# Reshaping a minibinder for an SH3 domain

A tryptophan sits on a strand of our target, in a patch of aromatic and charged side chains. The target is an SH3 domain-containing protein from a bony vertebrate, and the sequence here may be just one domain of it.

Target sequence: MTNLSSVEQIEAIAKFDYVGRSPRELSFKKGASLLLYHRASEDWWEGRHNGVDGLIPHQYIVVQDLSGTAHI

The binder is a helical miniprotein of 93 residues.

Starting design: PSPYSKGEVRRLRAAMRRRGRELAREAIRRVRALGGKATVAEVNRIFSEAIDAFGDEFGDAESADSELNAAAQDVPHELMRLSSEHREAVRAQ

Backbone model:
Amino acid sequence: MTNLSSVEQIEAIAKFDYVGRSPRELSFKKGASLLLYHRASEDWWEGRHNGVDGLIPHQYIVVQDLSGTAHI
Amino acid sequence: PSPYSKGEVRRLRAAMRRRGRELAREAIRRVRALGGKATVAEVNRIFSEAIDAFGDEFGDAESADSELNAAAQDVPHELMRLSSEHREAVRAQ
Repeated sequence: MTNLSSVEQIEAIAKFDYVGRSPRELSFKKGASLLLYHRASEDWWEGRHNGVDGLIPHQYIVVQDLSGTAHI
Repeated sequence: PSPYSKGEVRRLRAAMRRRGRELAREAIRRVRALGGKATVAEVNRIFSEAIDAFGDEFGDAESADSELNAAAQDVPHELMRLSSEHREAVRAQ
């Protein structure tokens, strides 16, 4: 759990393998845990996987709802 | 190690590519049926359903075998590219 200065944590699970096609894109395997920072576009999130920041394709993930998280 | 024989890999790879073409053609047909009523959201939904259908049908095989993984990566990438092209066309109208 991040400290109280953070807003809602957005987690996702990869539903397919993805191999990045540019240096900014993350690569991951089906079932990987991903952290999402924000939606960058219709097709992309900014996020993190295995300590590396980059772009994550929206269609390859299932966003996990963290109900009960305070969000002002 | 892969649970698939060489014959199974060849047949599955061909099936993946054939199914990808079928899904693309169907998605395009659905977008065209919307005509002037097409929206960015509806185009996105149509292609998202195609991508999900492919992943549901082949995702386990793709994850279990490296040759199938390599062959399959192009299918959802192409569907996402087509989705983007059709969404841009809607925006230009």

Each mutant is built on and compared with the template, meaning the best design so far. All structures and outcomes here come from computation, with no laboratory measurement behind them. The first template is the starting design, which has no reliable predicted position on the target.

## Aspartate 52 to glutamate, aspartate 60 to glutamate, glutamine 73 to histidine

When introduced into this binder, these replacements impair predicted binding. They lengthen two acids in helix 2 and put a ring in helix 3. Neither design docks convincingly, so contacts cannot explain the loss.

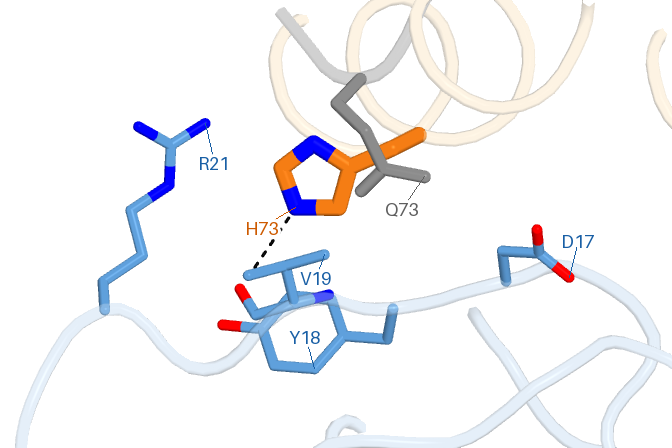
Glutamine 73 to histidine, with the old side chain gray, the new one orange, and target Asp17, Tyr18, Val19 and Arg21 blue. Each close-up shows one of several predicted models, with close polar atoms joined by dashes; the discussion ignores those that don't recur across predictions.

## Aspartate 52 to glutamate, glycine 55 to alanine, glutamine 73 to histidine

For this combination, the computed binding verdict is unfavorable. Alanine generally suits a helix better than glycine, but the binder's placement remains uncertain and the starting design stays.

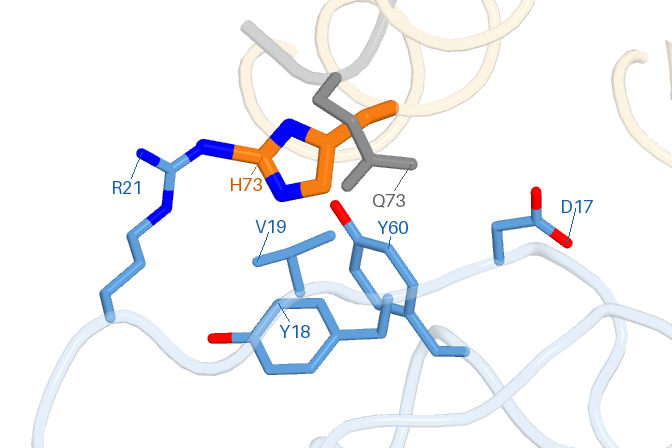
Glutamine 73 to histidine, with target Asp17, Tyr18, Val19, Arg21 and Tyr60.

## Isoleucine 51 to valine, aspartate 60 to serine, arginine 87 to methionine

This mutant is expected to bind less strongly. It trims two side chains in helix 2 and removes a positive charge from helix 3, again without a dependable interface to interpret.

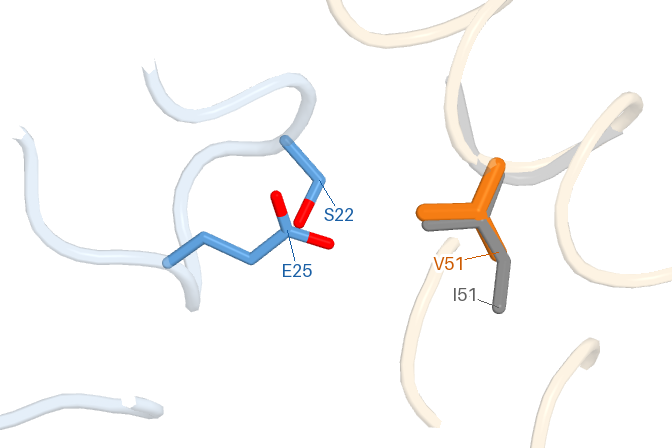
Isoleucine 51 to valine, with the old binder laid onto the new pose, and target Ser22 and Glu25.

## Aspartate 56 to asparagine, aspartate 74 to asparagine

Introduced together, these replacements give an improved predicted affinity. The binder now settles into a definite position, where its Asn56, in helix 2, grazes target Phe16 and its Asn74, in helix 3, has no lasting partner.

Removing two negative charges may ease the approach to a site bearing Asp17, Glu42 and Asp43, though neither replacement is tested alone. This mutant becomes the template.

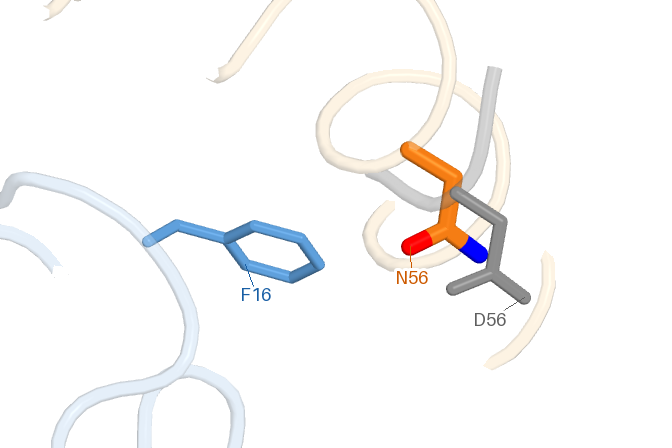
Aspartate 56 to asparagine, with target Phe16.

## Aspartate 60 to tyrosine, glutamine 73 to valine

In the new template, this pair severely impairs modelled binding. Binder Asp60 forms a salt bridge with target Lys30, while binder Gln73 rests against target Tyr18 and Val19 and hydrogen-bonds to the Val19 backbone. Tyrosine lacks the charge and valine the amide for those bonds, which may be why the mutant has no clear placement.

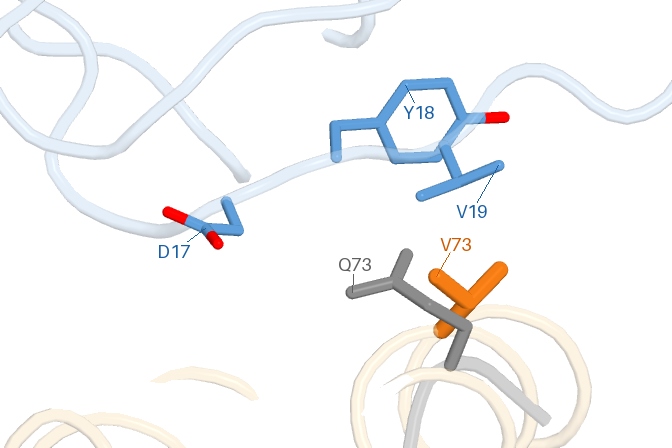
Glutamine 73 to valine, laid onto the template's pose, with target Asp17, Tyr18 and Val19.

## Isoleucine 51 to leucine, aspartate 52 to serine, glutamate 62 to glutamine

The predicted verdict on these helix 2 replacements is unfavorable. In the template, Ile51 leans on target Gln59, Asp52 pairs with target Lys15, and Glu62 lies near the like-charged target Asp17. The mutant's docking is uncertain, suggesting that any relief from repulsion fails to offset the other changes.

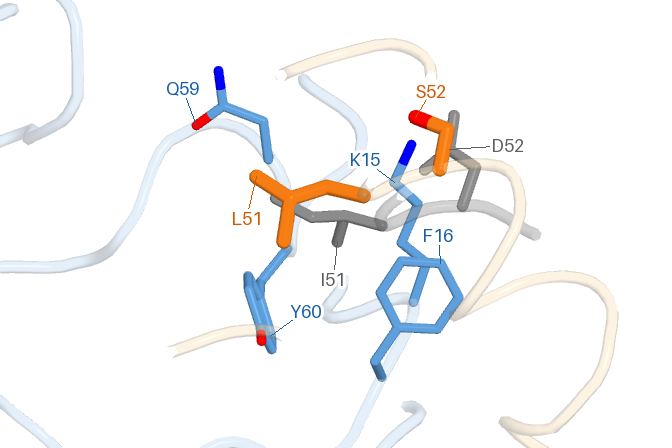
Isoleucine 51 to leucine and aspartate 52 to serine, with target Lys15, Phe16, Gln59 and Tyr60.

## Aspartate 52 to proline, glutamate 62 to leucine, asparagine 69 to glutamine

This mutant is predicted to bind far less strongly, and its position becomes unclear. It removes the acid facing target Lys15 and lengthens binder Asn69, the helix 3 residue that hydrogen-bonds to target Asp17. Proline, lacking a backbone amide hydrogen, may also disrupt helix 2.

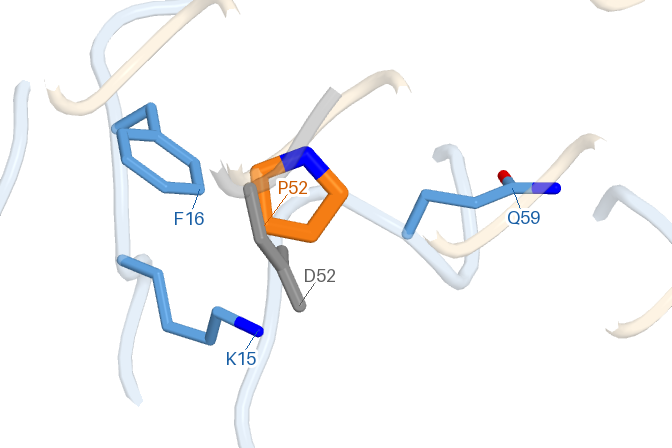
Aspartate 52 to proline, with target Lys15, Phe16 and Gln59.

## Serine 48 to glutamine, glutamine 73 to lysine, arginine 87 to alanine

Together, these give a computed affinity that is badly compromised, with no trustworthy pose. The template's Ser48 only brushes target Gln59, but its Arg87 forms salt bridges with target Glu42 and Asp43, which alanine cannot keep. Lysine may also be a poor substitute for glutamine at the target's Val19 backbone.

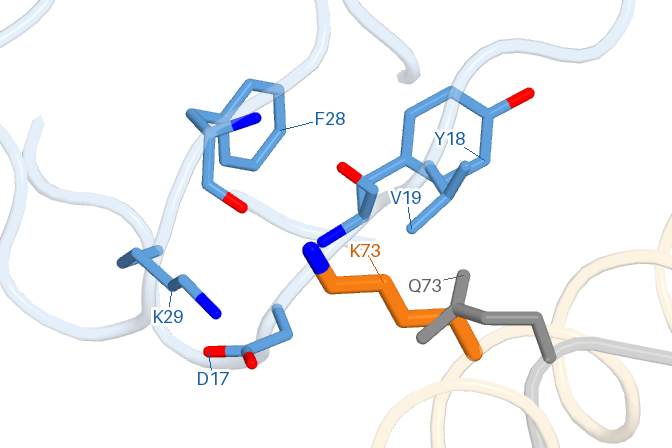
Glutamine 73 to lysine, laid onto the template's pose, with target Asp17, Tyr18, Val19, Phe28 and Lys29.

## Asparagine 74 to tyrosine

On its own, tyrosine at binder position 74 impairs predicted binding and leaves the docking uncertain. The asparagine it replaces has no persistent target contact, so no lost interaction explains the result.

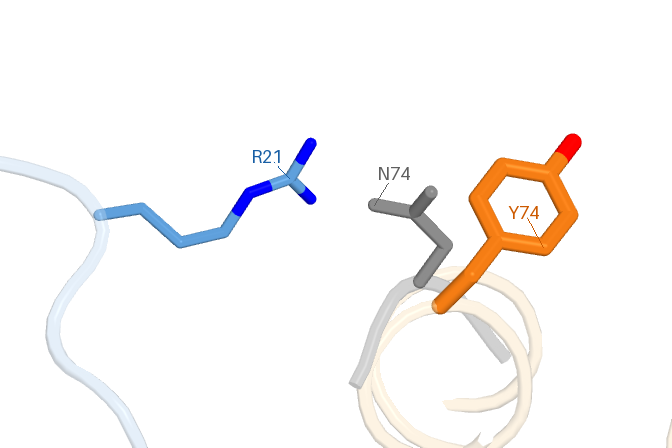
Asparagine 74 to tyrosine, with target Arg21.

## Isoleucine 51 to methionine, aspartate 52 to tyrosine

For these neighboring replacements, the modelled verdict is strongly unfavorable. A flexible chain replaces the branched one against target Gln59, a bulky neutral ring replaces the partner of target Lys15, and no reliable pose remains. Every mutant lacking binder Asp52 has fared worse, though always with other replacements alongside.

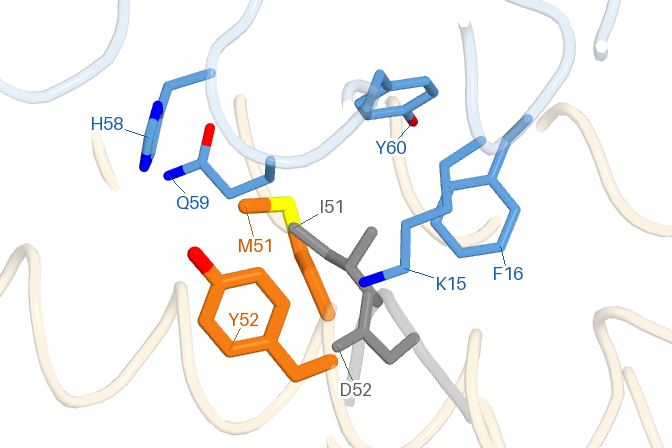
Aspartate 52 to tyrosine and isoleucine 51 to methionine, with target Lys15, Phe16, His58, Gln59 and Tyr60.

## Glycine 55 to serine, asparagine 69 to aspartate, serine 84 to proline

This mutant is expected to bind much less strongly, and it cannot be placed with confidence. The template's Gly55 and Ser84 only skim target Phe16 and Asp43, respectively. Plausible culprits are the new acid facing target Asp17 and the proline interrupting helix 3.

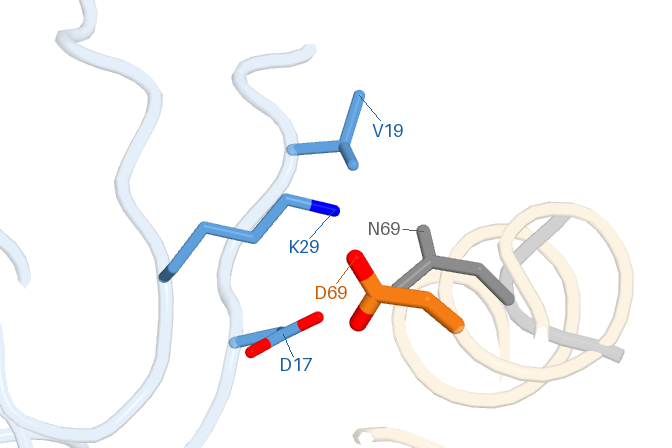
Asparagine 69 to aspartate, laid onto the template's pose, with target Asp17, Val19 and Lys29.

## Arginine 81 to histidine

Introduced alone, histidine at binder position 81 gives a sharply reduced predicted affinity. The original arginine, in helix 3, holds no steady target contact, yet the mutant loses its defined pose. Contacts offer no explanation, although arginine's charge or its preference for helices might matter.

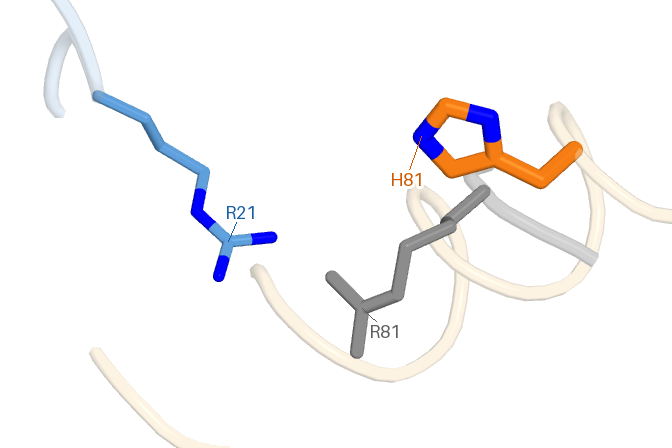
Arginine 81 to histidine, with target Arg21.

## Proline 76 to methionine

When introduced into this binder, methionine at position 76 greatly improves predicted binding. The proline lies against target Tyr60, whereas methionine reaches both Tyr60 and Phe16. Its flexible, nonpolar chain suits aromatic faces, and removing proline may also steady helix 3.

The wider interface shifts too. Binder Met80 now nestles against target Gln59, and binder Arg87 against target Glu42. The binder gives up the Asp60 salt bridge to target Lys30 and the Asn69 hydrogen bond to target Asp17, but its Glu62 no longer crowds that same acid. This mutant becomes the template.

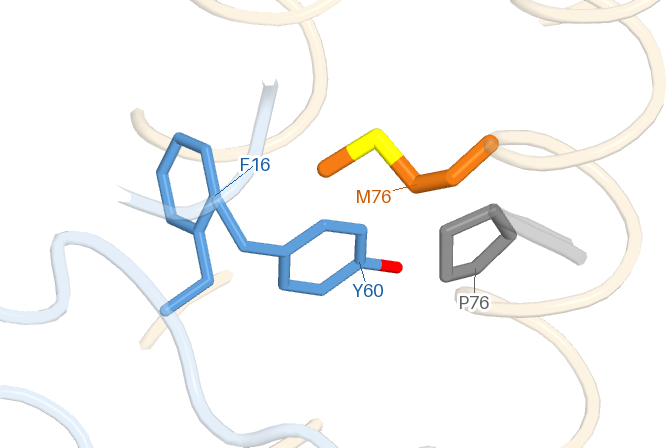
Proline 76 to methionine, with target Phe16 and Tyr60.

## Glutamate 57 to glutamine, asparagine 69 to leucine, histidine 77 to phenylalanine

For this trio, the computed binding verdict is favorable. In helix 3, binder His77 touches target Tyr18 and Arg21 and hydrogen-bonds to Tyr18. Phenylalanine sacrifices the bond, keeps both neighbors and adds the site's tryptophan, Trp44.

Binder Leu69 sits against target Asp17, where asparagine only grazed Asp17 and Val19, and binder position 57 has no steady partner either way. Fuller packing is a reasonable explanation, but no single replacement can take the credit. All three enter the template.

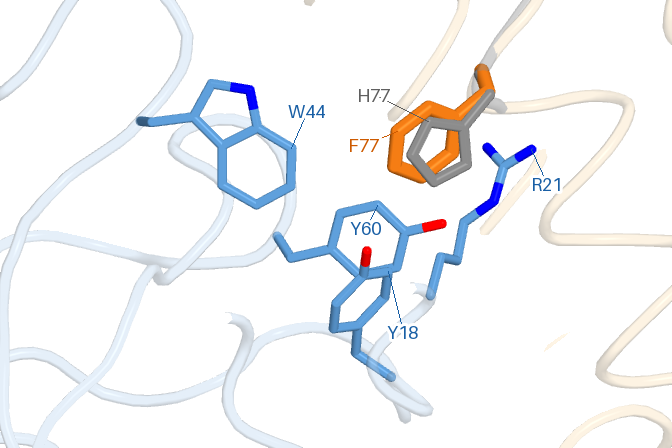
Histidine 77 to phenylalanine, with target Tyr18, Arg21, Trp44 and Tyr60.

## Serine 48 to leucine, leucine 69 to phenylalanine, arginine 87 to leucine

This more hydrophobic mutant is predicted to bind far less strongly, with no settled pose. It adds bulk near target Gln59 and Asp17 and removes the charge that pairs with target Glu42 and Asp43. Losing those salt bridges may be costly, as the earlier mutant with alanine at binder position 87 also suggests.

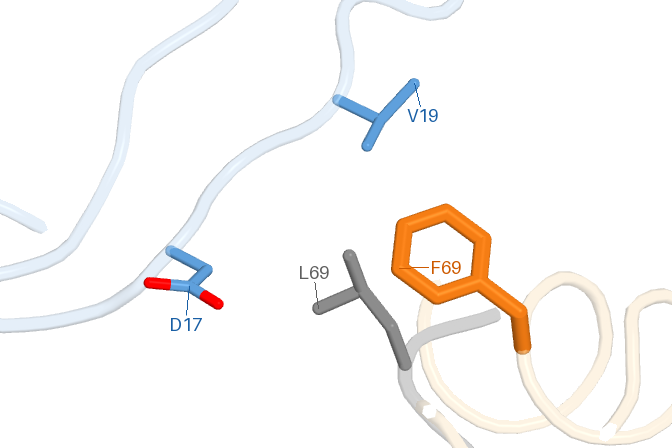
Leucine 69 to phenylalanine, with target Asp17 and Val19.

## Methionine 76 to arginine

Placed at binder position 76, arginine gives a modelled affinity that is compromised. It still lies against target Phe16 and Tyr60, and binder Ile51 even gains contact with Phe16. Since the partners are retained, chemistry is the likely difference: tucking a charged group against these rings may cost more in lost hydration than it returns.

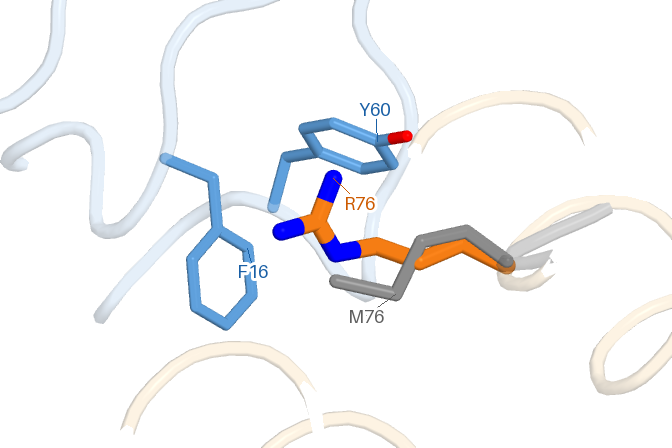
Methionine 76 to arginine, with target Phe16 and Tyr60.

## Leucine 69 to tyrosine, phenylalanine 77 to methionine

Made together, these replacements impair predicted binding. Binder Tyr69 spreads across target Asp17, Tyr18 and Val19 and hydrogen-bonds to the Val19 backbone. Binder Met77 keeps target Tyr18 and Arg21 but trades Trp44 for Tyr60, while binder Met80 picks up target Asp43. Losing the ring against Trp44 may outweigh these additions, though the tyrosine could also be responsible.

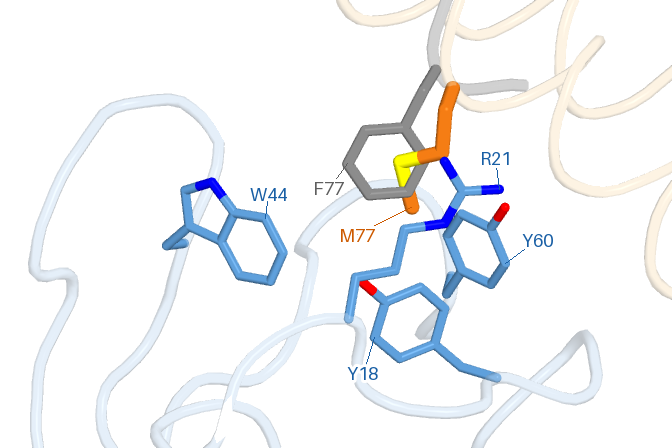
Phenylalanine 77 to methionine, with target Tyr18, Arg21, Trp44 and Tyr60.

## Glycine 55 to tyrosine, serine 63 to histidine

The predicted verdict on this helix 2 pair is strongly unfavorable. Where glycine just brushes target Phe16, tyrosine presses against Phe16 and Lys30 and hydrogen-bonds to the lysine. Histidine preserves serine's hydrogen bond to target Asp17. Binder Asn44 also gains a hydrogen bond to target Gln59, and binder Ile51 meets target Phe16. These added contacts do not explain the decline, and the template stays.

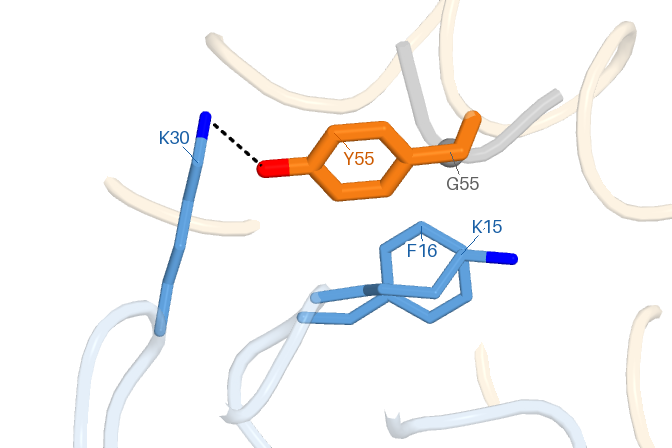
Glycine 55 to tyrosine, with target Lys15, Phe16 and Lys30.

## The resulting design

The best design combines aspartates 56 and 74 to asparagine, glutamate 57 to glutamine, asparagine 69 to leucine, proline 76 to methionine and histidine 77 to phenylalanine. Its interface is confidently modelled, and its predicted binding is far better than that of the starting design.

Final design: PSPYSKGEVRRLRAAMRRRGRELAREAIRRVRALGGKATVAEVNRIFSEAIDAFGNQFGDAESADSELLAAAQNVMFELMRLSSEHREAVRAQ

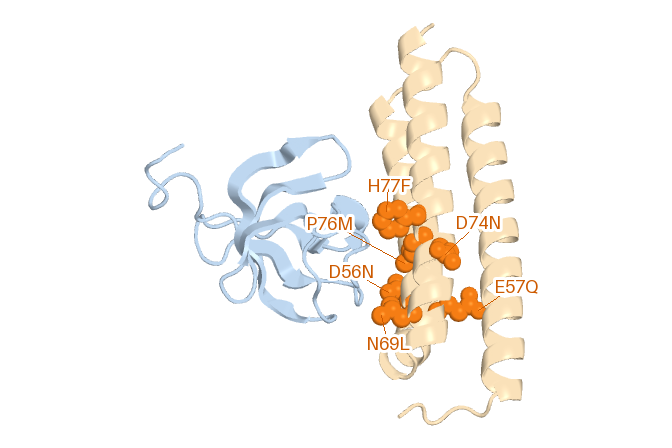
The final complex, with the target pale blue, the binder pale orange, and side chains that differ from the start as orange spheres.

## What this target wants from a binder

The predictions favor a helix that lays nonpolar side chains across the target's aromatic patch. The clearest case is binder position 76, where methionine against target Phe16 and Tyr60 beats both proline and arginine. With support only from combined replacements, they also favor phenylalanine at binder position 77, against target Tyr18, Arg21 and Trp44, and leucine at 69, against target Asp17. Binder Ile51 and Met80 add packing against target Gln59.

Around this center, the favored design matches polar partners. Its Gln73 amide bonds to the target's Val19 backbone, its Ser63 to target Asp17, and its acidic Asp52 to target Lys15. Positive charges face the target's acidic loop, with binder Arg87 bridging Glu42 and Asp43 and binder Arg91 also reaching Glu42, although binder Glu88 leaves a like charge nearby.

The predictions argue against prolines in the contacting helices, against removing the charges at binder positions 52 and 87, and against replacing Gln73, though those replacements all come in combinations. They also favor keeping binder Asn74 and Arg81, which have no steady target partner, and caution against large rings at binder positions 55 and 69, where mutants can gain contacts and still lose predicted affinity.